# Nanobody mutations against a PRD domain-containing protein

Target, a PRD domain-containing protein from Bacillales: MDLNQLKERMDILLASSVVSTKAADITMLAFMHLHSHLKKEAIDGAEMLFTHLPTALTRIEKGEQVEAPHPALLDEVRQSPEASIAMKEIGYVQQQWKDQLPQEEIDFLLIHYTNVLQVNKGGN

Starting nanobody, numbered sequentially along the chain rather than by an antibody scheme: EVQLVESGGGLVQAGGSLRLSCAASGREFIFYIMGWFRQAPGKERTFVARISLLGSSTYYADSVKGRFTISRDNAKNTVYLQMNSLKPEDTAIYYCAAGDLRRSDDDFDYWGQGTQVTVSS

Modelled complex:
Amino acid sequence: MDLNQLKERMDILLASSVVSTKAADITMLAFMHLHSHLKKEAIDGAEMLFTHLPTALTRIEKGEQVEAPHPALLDEVRQSPEASIAMKEIGYVQQQWKDQLPQEEIDFLLIHYTNVLQVNKGGN
Amino acid sequence: EVQLVESGGGLVQAGGSLRLSCAASGREFIFYIMGWFRQAPGKERTFVARISLLGSSTYYADSVKGRFTISRDNAKNTVYLQMNSLKPEDTAIYYCAAGDLRRSDDDFDYWGQGTQVTVSS
Repeated sequence: MDLNQLKERMDILLASSVVSTKAADITMLAFMHLHSHLKKEAIDGAEMLFTHLPTALTRIEKGEQVEAPHPALLDEVRQSPEASIAMKEIGYVQQQWKDQLPQEEIDFLLIHYTNVLQVNKGGN
Repeated sequence: EVQLVESGGGLVQAGGSLRLSCAASGREFIFYIMGWFRQAPGKERTFVARISLLGSSTYYADSVKGRFTISRDNAKNTVYLQMNSLKPEDTAIYYCAAGDLRRSDDDFDYWGQGTQVTVSS
């Protein structure tokens, strides 16, 4: 996924009212932040992360809650070498959101970000 | 809502090798633990192998341990079963399975249609 593909995806999600303008804007900033860390024009395996993120932010705006991920899933993700970098990327999203993200949403974002970072590991 | 399609089955001589693939369609592959099961003629479906979301943990049935290797490629939404040192007893329909951990279930909820593996002596 490159920036043009992300923009097209955000336009589709906005047009169908699946995501808010605020959520889409923050998603674009999150992609650019991750892109600059990875130093890659295209981020492999990122389509689900950058669909989940704006949907999650829209859910948070509406005050909707999700159940936490299964503990075994989080155990593997937290032990991954990429988890600390994933938390920094989520920290950037939280800074742009300008409010605390619910822990359950942070947990799902950790899974998504950790997977993407692992897939793009060593892909200079 | 995941769909699973197995491939790579066929006829092979004892001692040979095959690689099975399972392509997952749908958007949520990273939330699935993935597994392989097999069903010999007239028998119940039995567990073969399981792999965690990031591939850091694998588990094998005793009958295949050391001969079979499960792996996953999350960029391609694909799971593999490398089968080495095949025996006539490995003859079965092999099924790919997925368990959705977002639902807090430990069970495999989604199944492929299966691919035939036949090992001749």

All structures and outcomes here are computed, and none comes from a binding measurement.

## Trial 1: L53G

With L53G in CDR2, the modelled interface improves over the starting design. The start cannot be placed reliably on the target, whereas the variant can, with the backbone of G53 hydrogen bonding to target E76. Removing the side chain may let the loop approach this glutamate more closely, though there is no earlier pose to check that against. This variant becomes the baseline, the design on which further mutations are made.

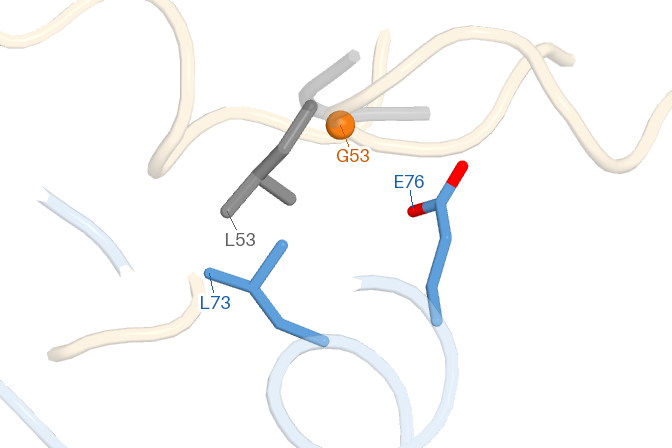
L53G beside target L73 and E76, with the old side chain gray, the new one orange and target residues blue. Each close-up shows one of several predicted models, with close polar atoms joined by dashes; only those that persist from model to model count as bonds in the text.

## Trial 2: L101Y and S104R

The CDR3 pair L101Y and S104R scores above the baseline. Y101 rests on target H70 and L73, as the leucine did, but offers a broad ring with a polar tip. S104 had no consistent partner, while the longer R104 hydrogen bonds to the backbone of target A68. Either change could account for the gain, and both are carried forward.

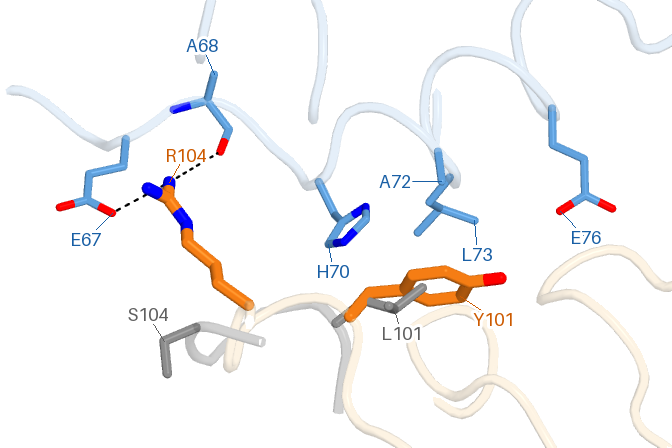
L101Y and S104R with target E67, A68, H70, A72, L73 and E76.

## Trial 3: E28D and Y101F

Combining E28D in CDR1 with Y101F in CDR3 gives a much lower predicted affinity. E28 lay against target M48, and the shorter aspartate only grazes M48 and H112. F101 keeps the tyrosine's contacts with target H70 and L73, and binder R104 gains packing against H70. These modest shifts do not explain so large a drop. Neither mutation is kept.

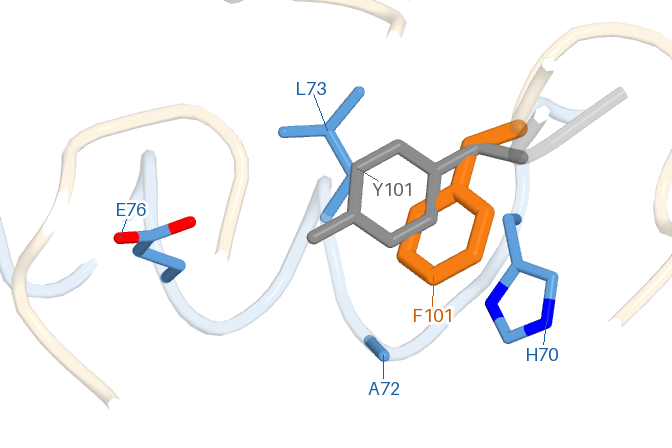
Y101F with target H70, A72, L73 and E76.

## Trial 4: E28H, L54Y and G55Y

For E28H in CDR1 together with L54Y and G55Y in CDR2, the predicted effect is strongly negative. No reliable pose remains. In the baseline, E28 contacts target M48, the backbones of L54 and G55 hydrogen bond to target E76, and L54 packs against E76 and V77. Adjacent tyrosines may crowd a loop that sits this close to the target, although the histidine could also contribute. The baseline stands.

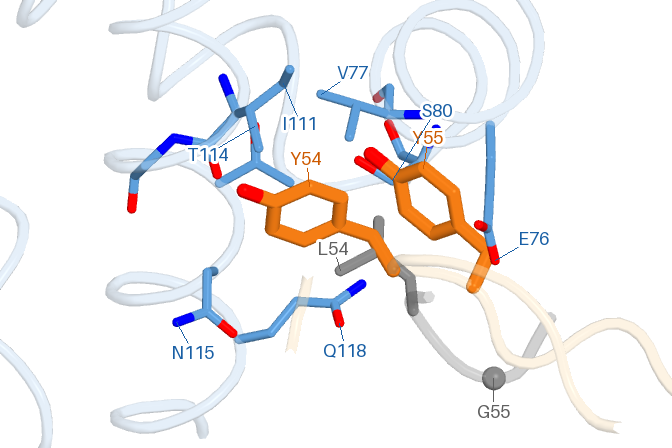
L54Y and G55Y, laid onto the earlier design's pose, near target E76, V77, S80, I111, H112, T114, N115 and Q118.

## Trial 5: S56N

S56N in CDR2 scores about level with the baseline. Serine hydrogen bonds to target E76 through both backbone and side chain. Asparagine keeps the backbone bond and the packing but loses the side-chain bond, which suggests that this bond is dispensable. S56 stays.

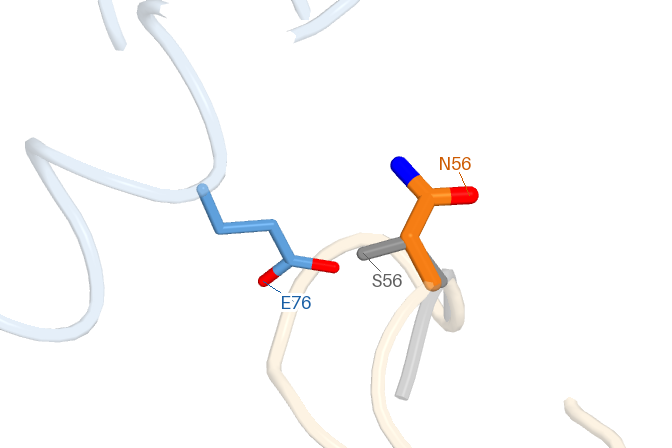
S56N next to target E76.

## Trial 6: E28D, I30V and S57R

A variant carrying E28D and I30V in CDR1 and S57R in CDR2 is predicted to bind more tightly. D28 again trades packing on target M48 for a light touch on M48 and H112, and V30 covers target I111 and N115 as isoleucine did. S57 only brushed target E76, but R57 packs against it, forms a salt bridge with D75 and hydrogen bonds to Q79. Target N115 also gains packing from binder L54 and a hydrogen bond from framework N74.

A long, positive side chain suits this acidic stretch of helix, so R57 is a plausible source of the gain, but it is not tested alone. All three mutations enter the baseline.

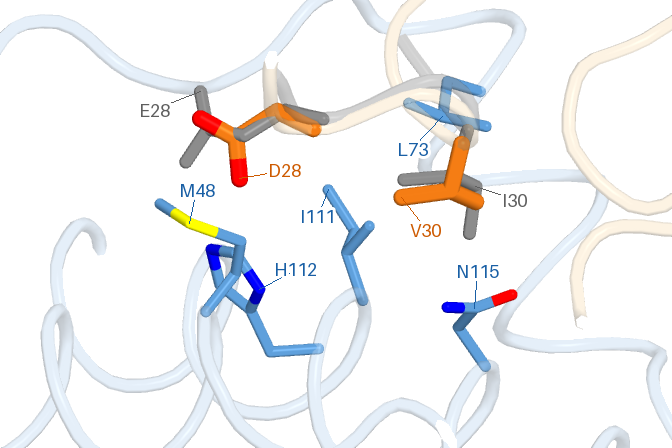
E28D and I30V with target M48, L73, I111, H112 and N115.

## Trial 7: R27Y, S52G and G53V

The modelled interface deteriorates sharply under R27Y in CDR1 plus S52G and G53V in CDR2. Y27 packs on target M48 much as arginine did. G52 has no hydroxyl and loses the serine's hydrogen bond to target E76, while V53 keeps its backbone bond to E76 and adds contact with L73. The lost bond or a branched side chain in a tight loop could be responsible, and the trial cannot separate these from R27Y. The set is dropped.

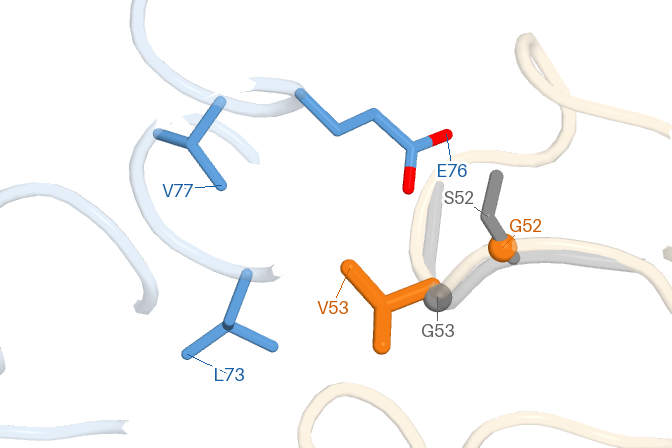
S52G and G53V near target L73, E76 and V77.

## Trial 8: L54N

L54N alone, in CDR2, is predicted to bind far more weakly. The model can no longer place the nanobody with confidence. Besides its backbone bond to target E76, L54 lies against E76, V77, N115 and Q118, bridging two helical stretches. Asparagine is similar in size but polar, so the site probably depends on leucine's hydrophobic fit. L54 is retained.

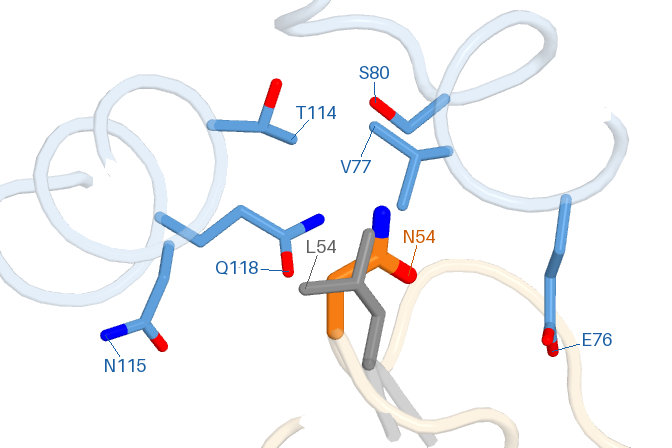
L54N among target E76, V77, S80, T114, N115 and Q118.

## Trial 9: D109E

D109E in CDR3 leaves predicted affinity essentially unchanged. Neither acid makes lasting contact with the target, consistent with a position outside the interface. The baseline keeps D109.

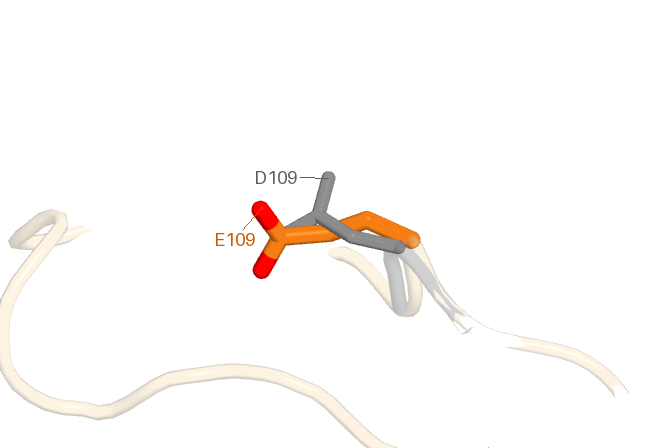
D109E, with no target residue near enough to be drawn.

## Trial 10: F31L, G53P and Y101M

F31L, G53P and Y101M, one in each CDR, together score below the baseline. F31 spans target L73, F108, I111 and H112, whereas leucine reaches only I111. P53 touches target L73, but proline has no backbone NH to donate, and the hydrogen bond to E76 disappears. M101 keeps target H70 and L73, adding packing on A72 and a backbone-to-backbone bond with H70. The losses at 31 and 53 may outweigh these additions, though their shares are unknown. None is adopted.

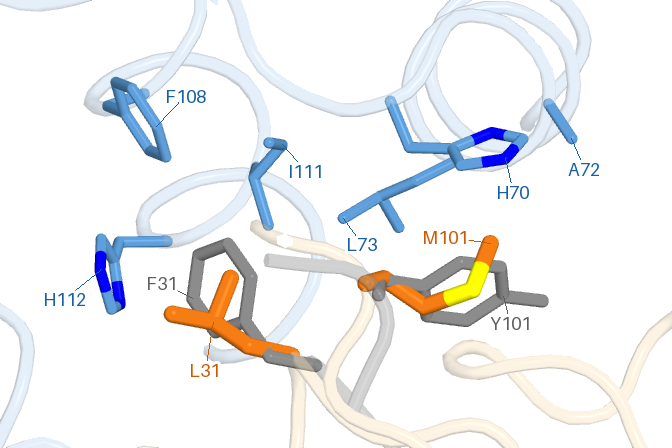
F31L and Y101M with target H70, A72, L73, F108, I111 and H112.

## Trial 11: Y101R

The predicted effect of Y101R in CDR3 is roughly neutral. Arginine preserves the packing on target H70 and L73 and hydrogen bonds to H70, including backbone to backbone. Its long aliphatic stem seems able to stand in for the ring, yet the added bonds bring no net gain. Y101 remains.

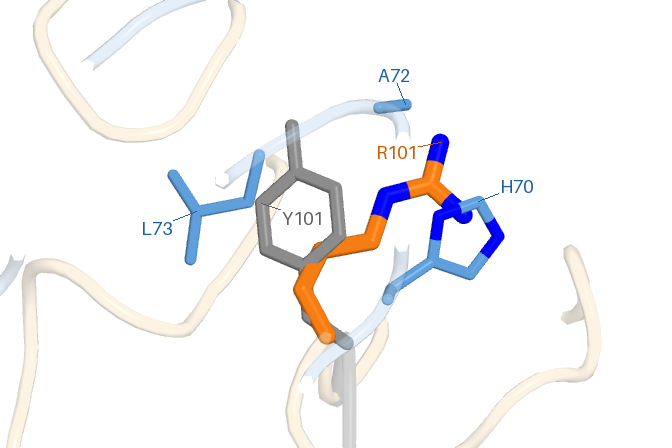
Y101R beside target H70, A72 and L73.

## Trial 12: L54V, Y101V and R104H

Predicted affinity is far lower with L54V in CDR2 and Y101V and R104H in CDR3. The variant has no dependable pose. Valine may be too short to reproduce L54's packing on target E76, V77, N115 and Q118, or Y101's on H70 and L73. R104 was only skimming target A68 and H70. Every variant that replaces L54 has lost its pose, which casts suspicion on L54V without isolating it. All three are discarded.

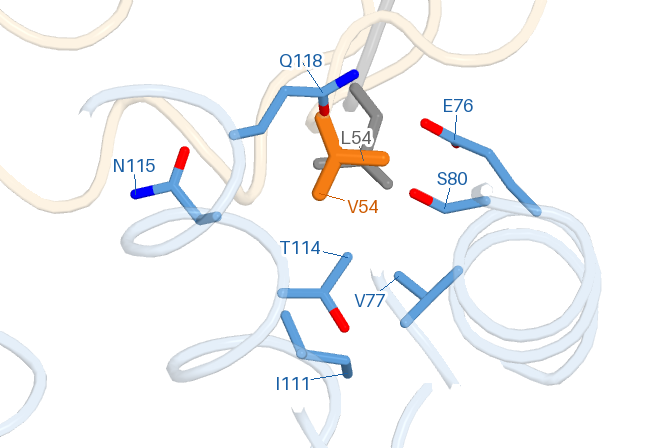
L54V near target E76, V77, S80, I111, T114, N115 and Q118.

## Trial 13: D28E

Reverting CDR1 with D28E scores about the same as the baseline. Glutamate packs against target M48 and H112, which aspartate scarcely reaches, but the extra contact makes little difference. This suggests that E28D drove neither the gain in trial 6 nor the drop in trial 3. It points indirectly to Y101F for that drop, although the backgrounds differ. D28 stays.

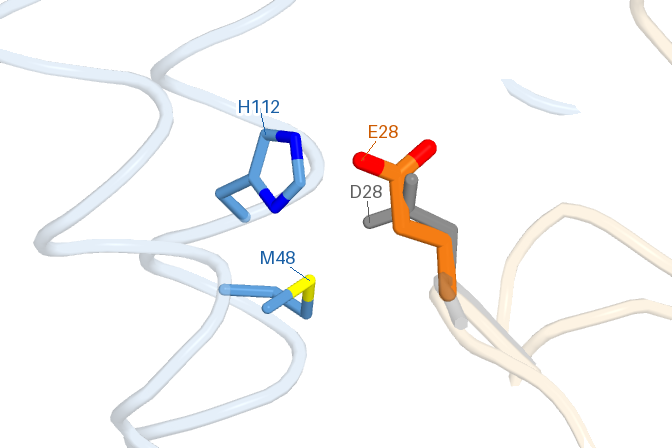
D28E with target M48 and H112.

## Trial 14: D106Q

With D106Q in CDR3, the modelled interface holds steady. Both residues hydrogen bond to target H70, and glutamine also packs against it. A polar partner for the histidine appears to be enough, with or without a negative charge. D106 is kept.

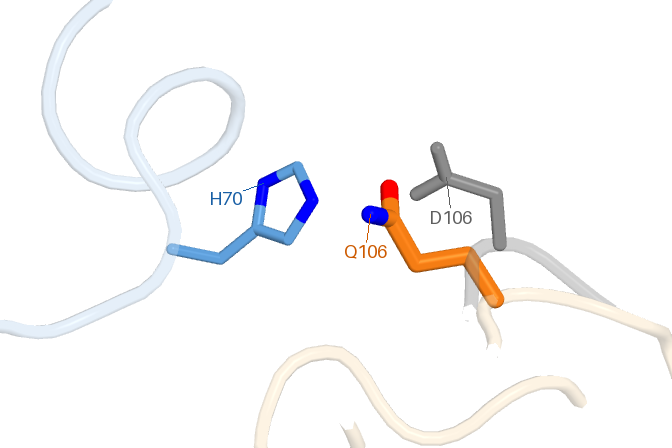
D106Q next to target H70.

## Trial 15: D105S

D105S in CDR3 has a positive predicted effect. D105 had no stable partner, S105 only grazes target H70, and binder framework residue A75 loses its packing on target V119. These contacts do not explain the gain. Removing a negative charge might help the loop's shape or ease repulsion from an acidic target, but that is conjecture. S105 joins the baseline.

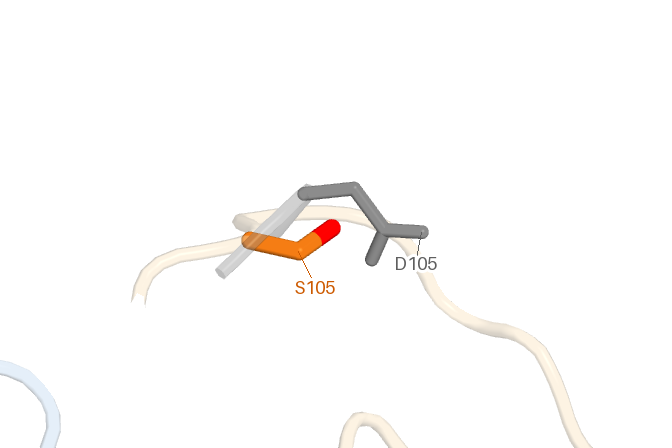
D105S, with no target residue within drawing range.

## Trial 16: F31G

The CDR1 variant F31G is predicted to bind more weakly. The ring's packing on target L73, F108, I111 and H112 shrinks to a faint touch on L73, and new contact between binder D28 and target H112 does not compensate. This single change supports the inference that the largely hydrophobic patch favors a large side chain over it. F31 is retained.

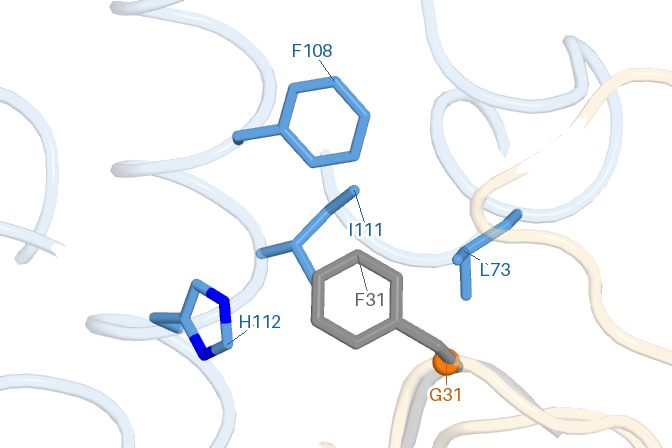
F31G with target L73, F108, I111 and H112.

## The final design

The best design is the baseline from trial 15, carrying E28D, I30V, L53G, S57R, L101Y, S104R and D105S. It scores far above the start, and its interface is predicted with confidence.

Final sequence: EVQLVESGGGLVQAGGSLRLSCAASGRDFVFYIMGWFRQAPGKERTFVARISGLGSRTYYADSVKGRFTISRDNAKNTVYLQMNSLKPEDTAIYYCAAGDYRRRSDDFDYWGQGTQVTVSS

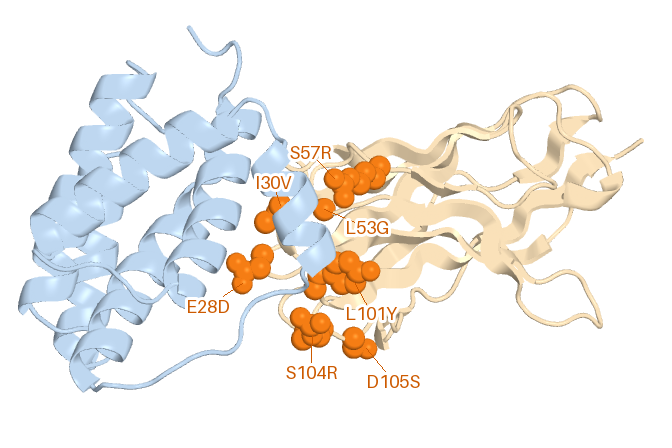
The whole final complex, with the target pale blue, the binder pale orange and side chains that differ from the start as orange spheres.

## What the predictions favor against this target

The predictions favor a compact CDR2 wrapped around target E76, with hydrogen bonds from the backbone of binder residues 53 to 56 and the hydroxyl of S52. Glycine is preferred at 53, and leucine at 54, where it packs against target V77, N115 and Q118. Arginine at 57 complements target D75 and Q79, though its benefit is seen only in combination.

In CDR1, the aromatic F31 covers target L73, F108, I111 and H112, beside a small hydrophobic V30 on I111 and N115. In CDR3, position 101 does equally well with tyrosine or arginine against target H70 and L73, both long side chains with polar ends. Serine is favored over aspartate at 105. Supporting contacts come from binder R102 on target F108, R104 on P71, N74 on N115 and R27 on M48, although R27 also sits near the like-charged target R9.

Positions 28, 56, 106 and 109 tolerate the similar polar residues tried alone, and extra contact there brings no predicted gain. The clearest things to avoid are a polar replacement for L54 and removal of the F31 ring. Larger residues at 53 or 55, loss of the S52 hydroxyl and phenylalanine at 101 also look risky, but that evidence comes mostly from combined mutations.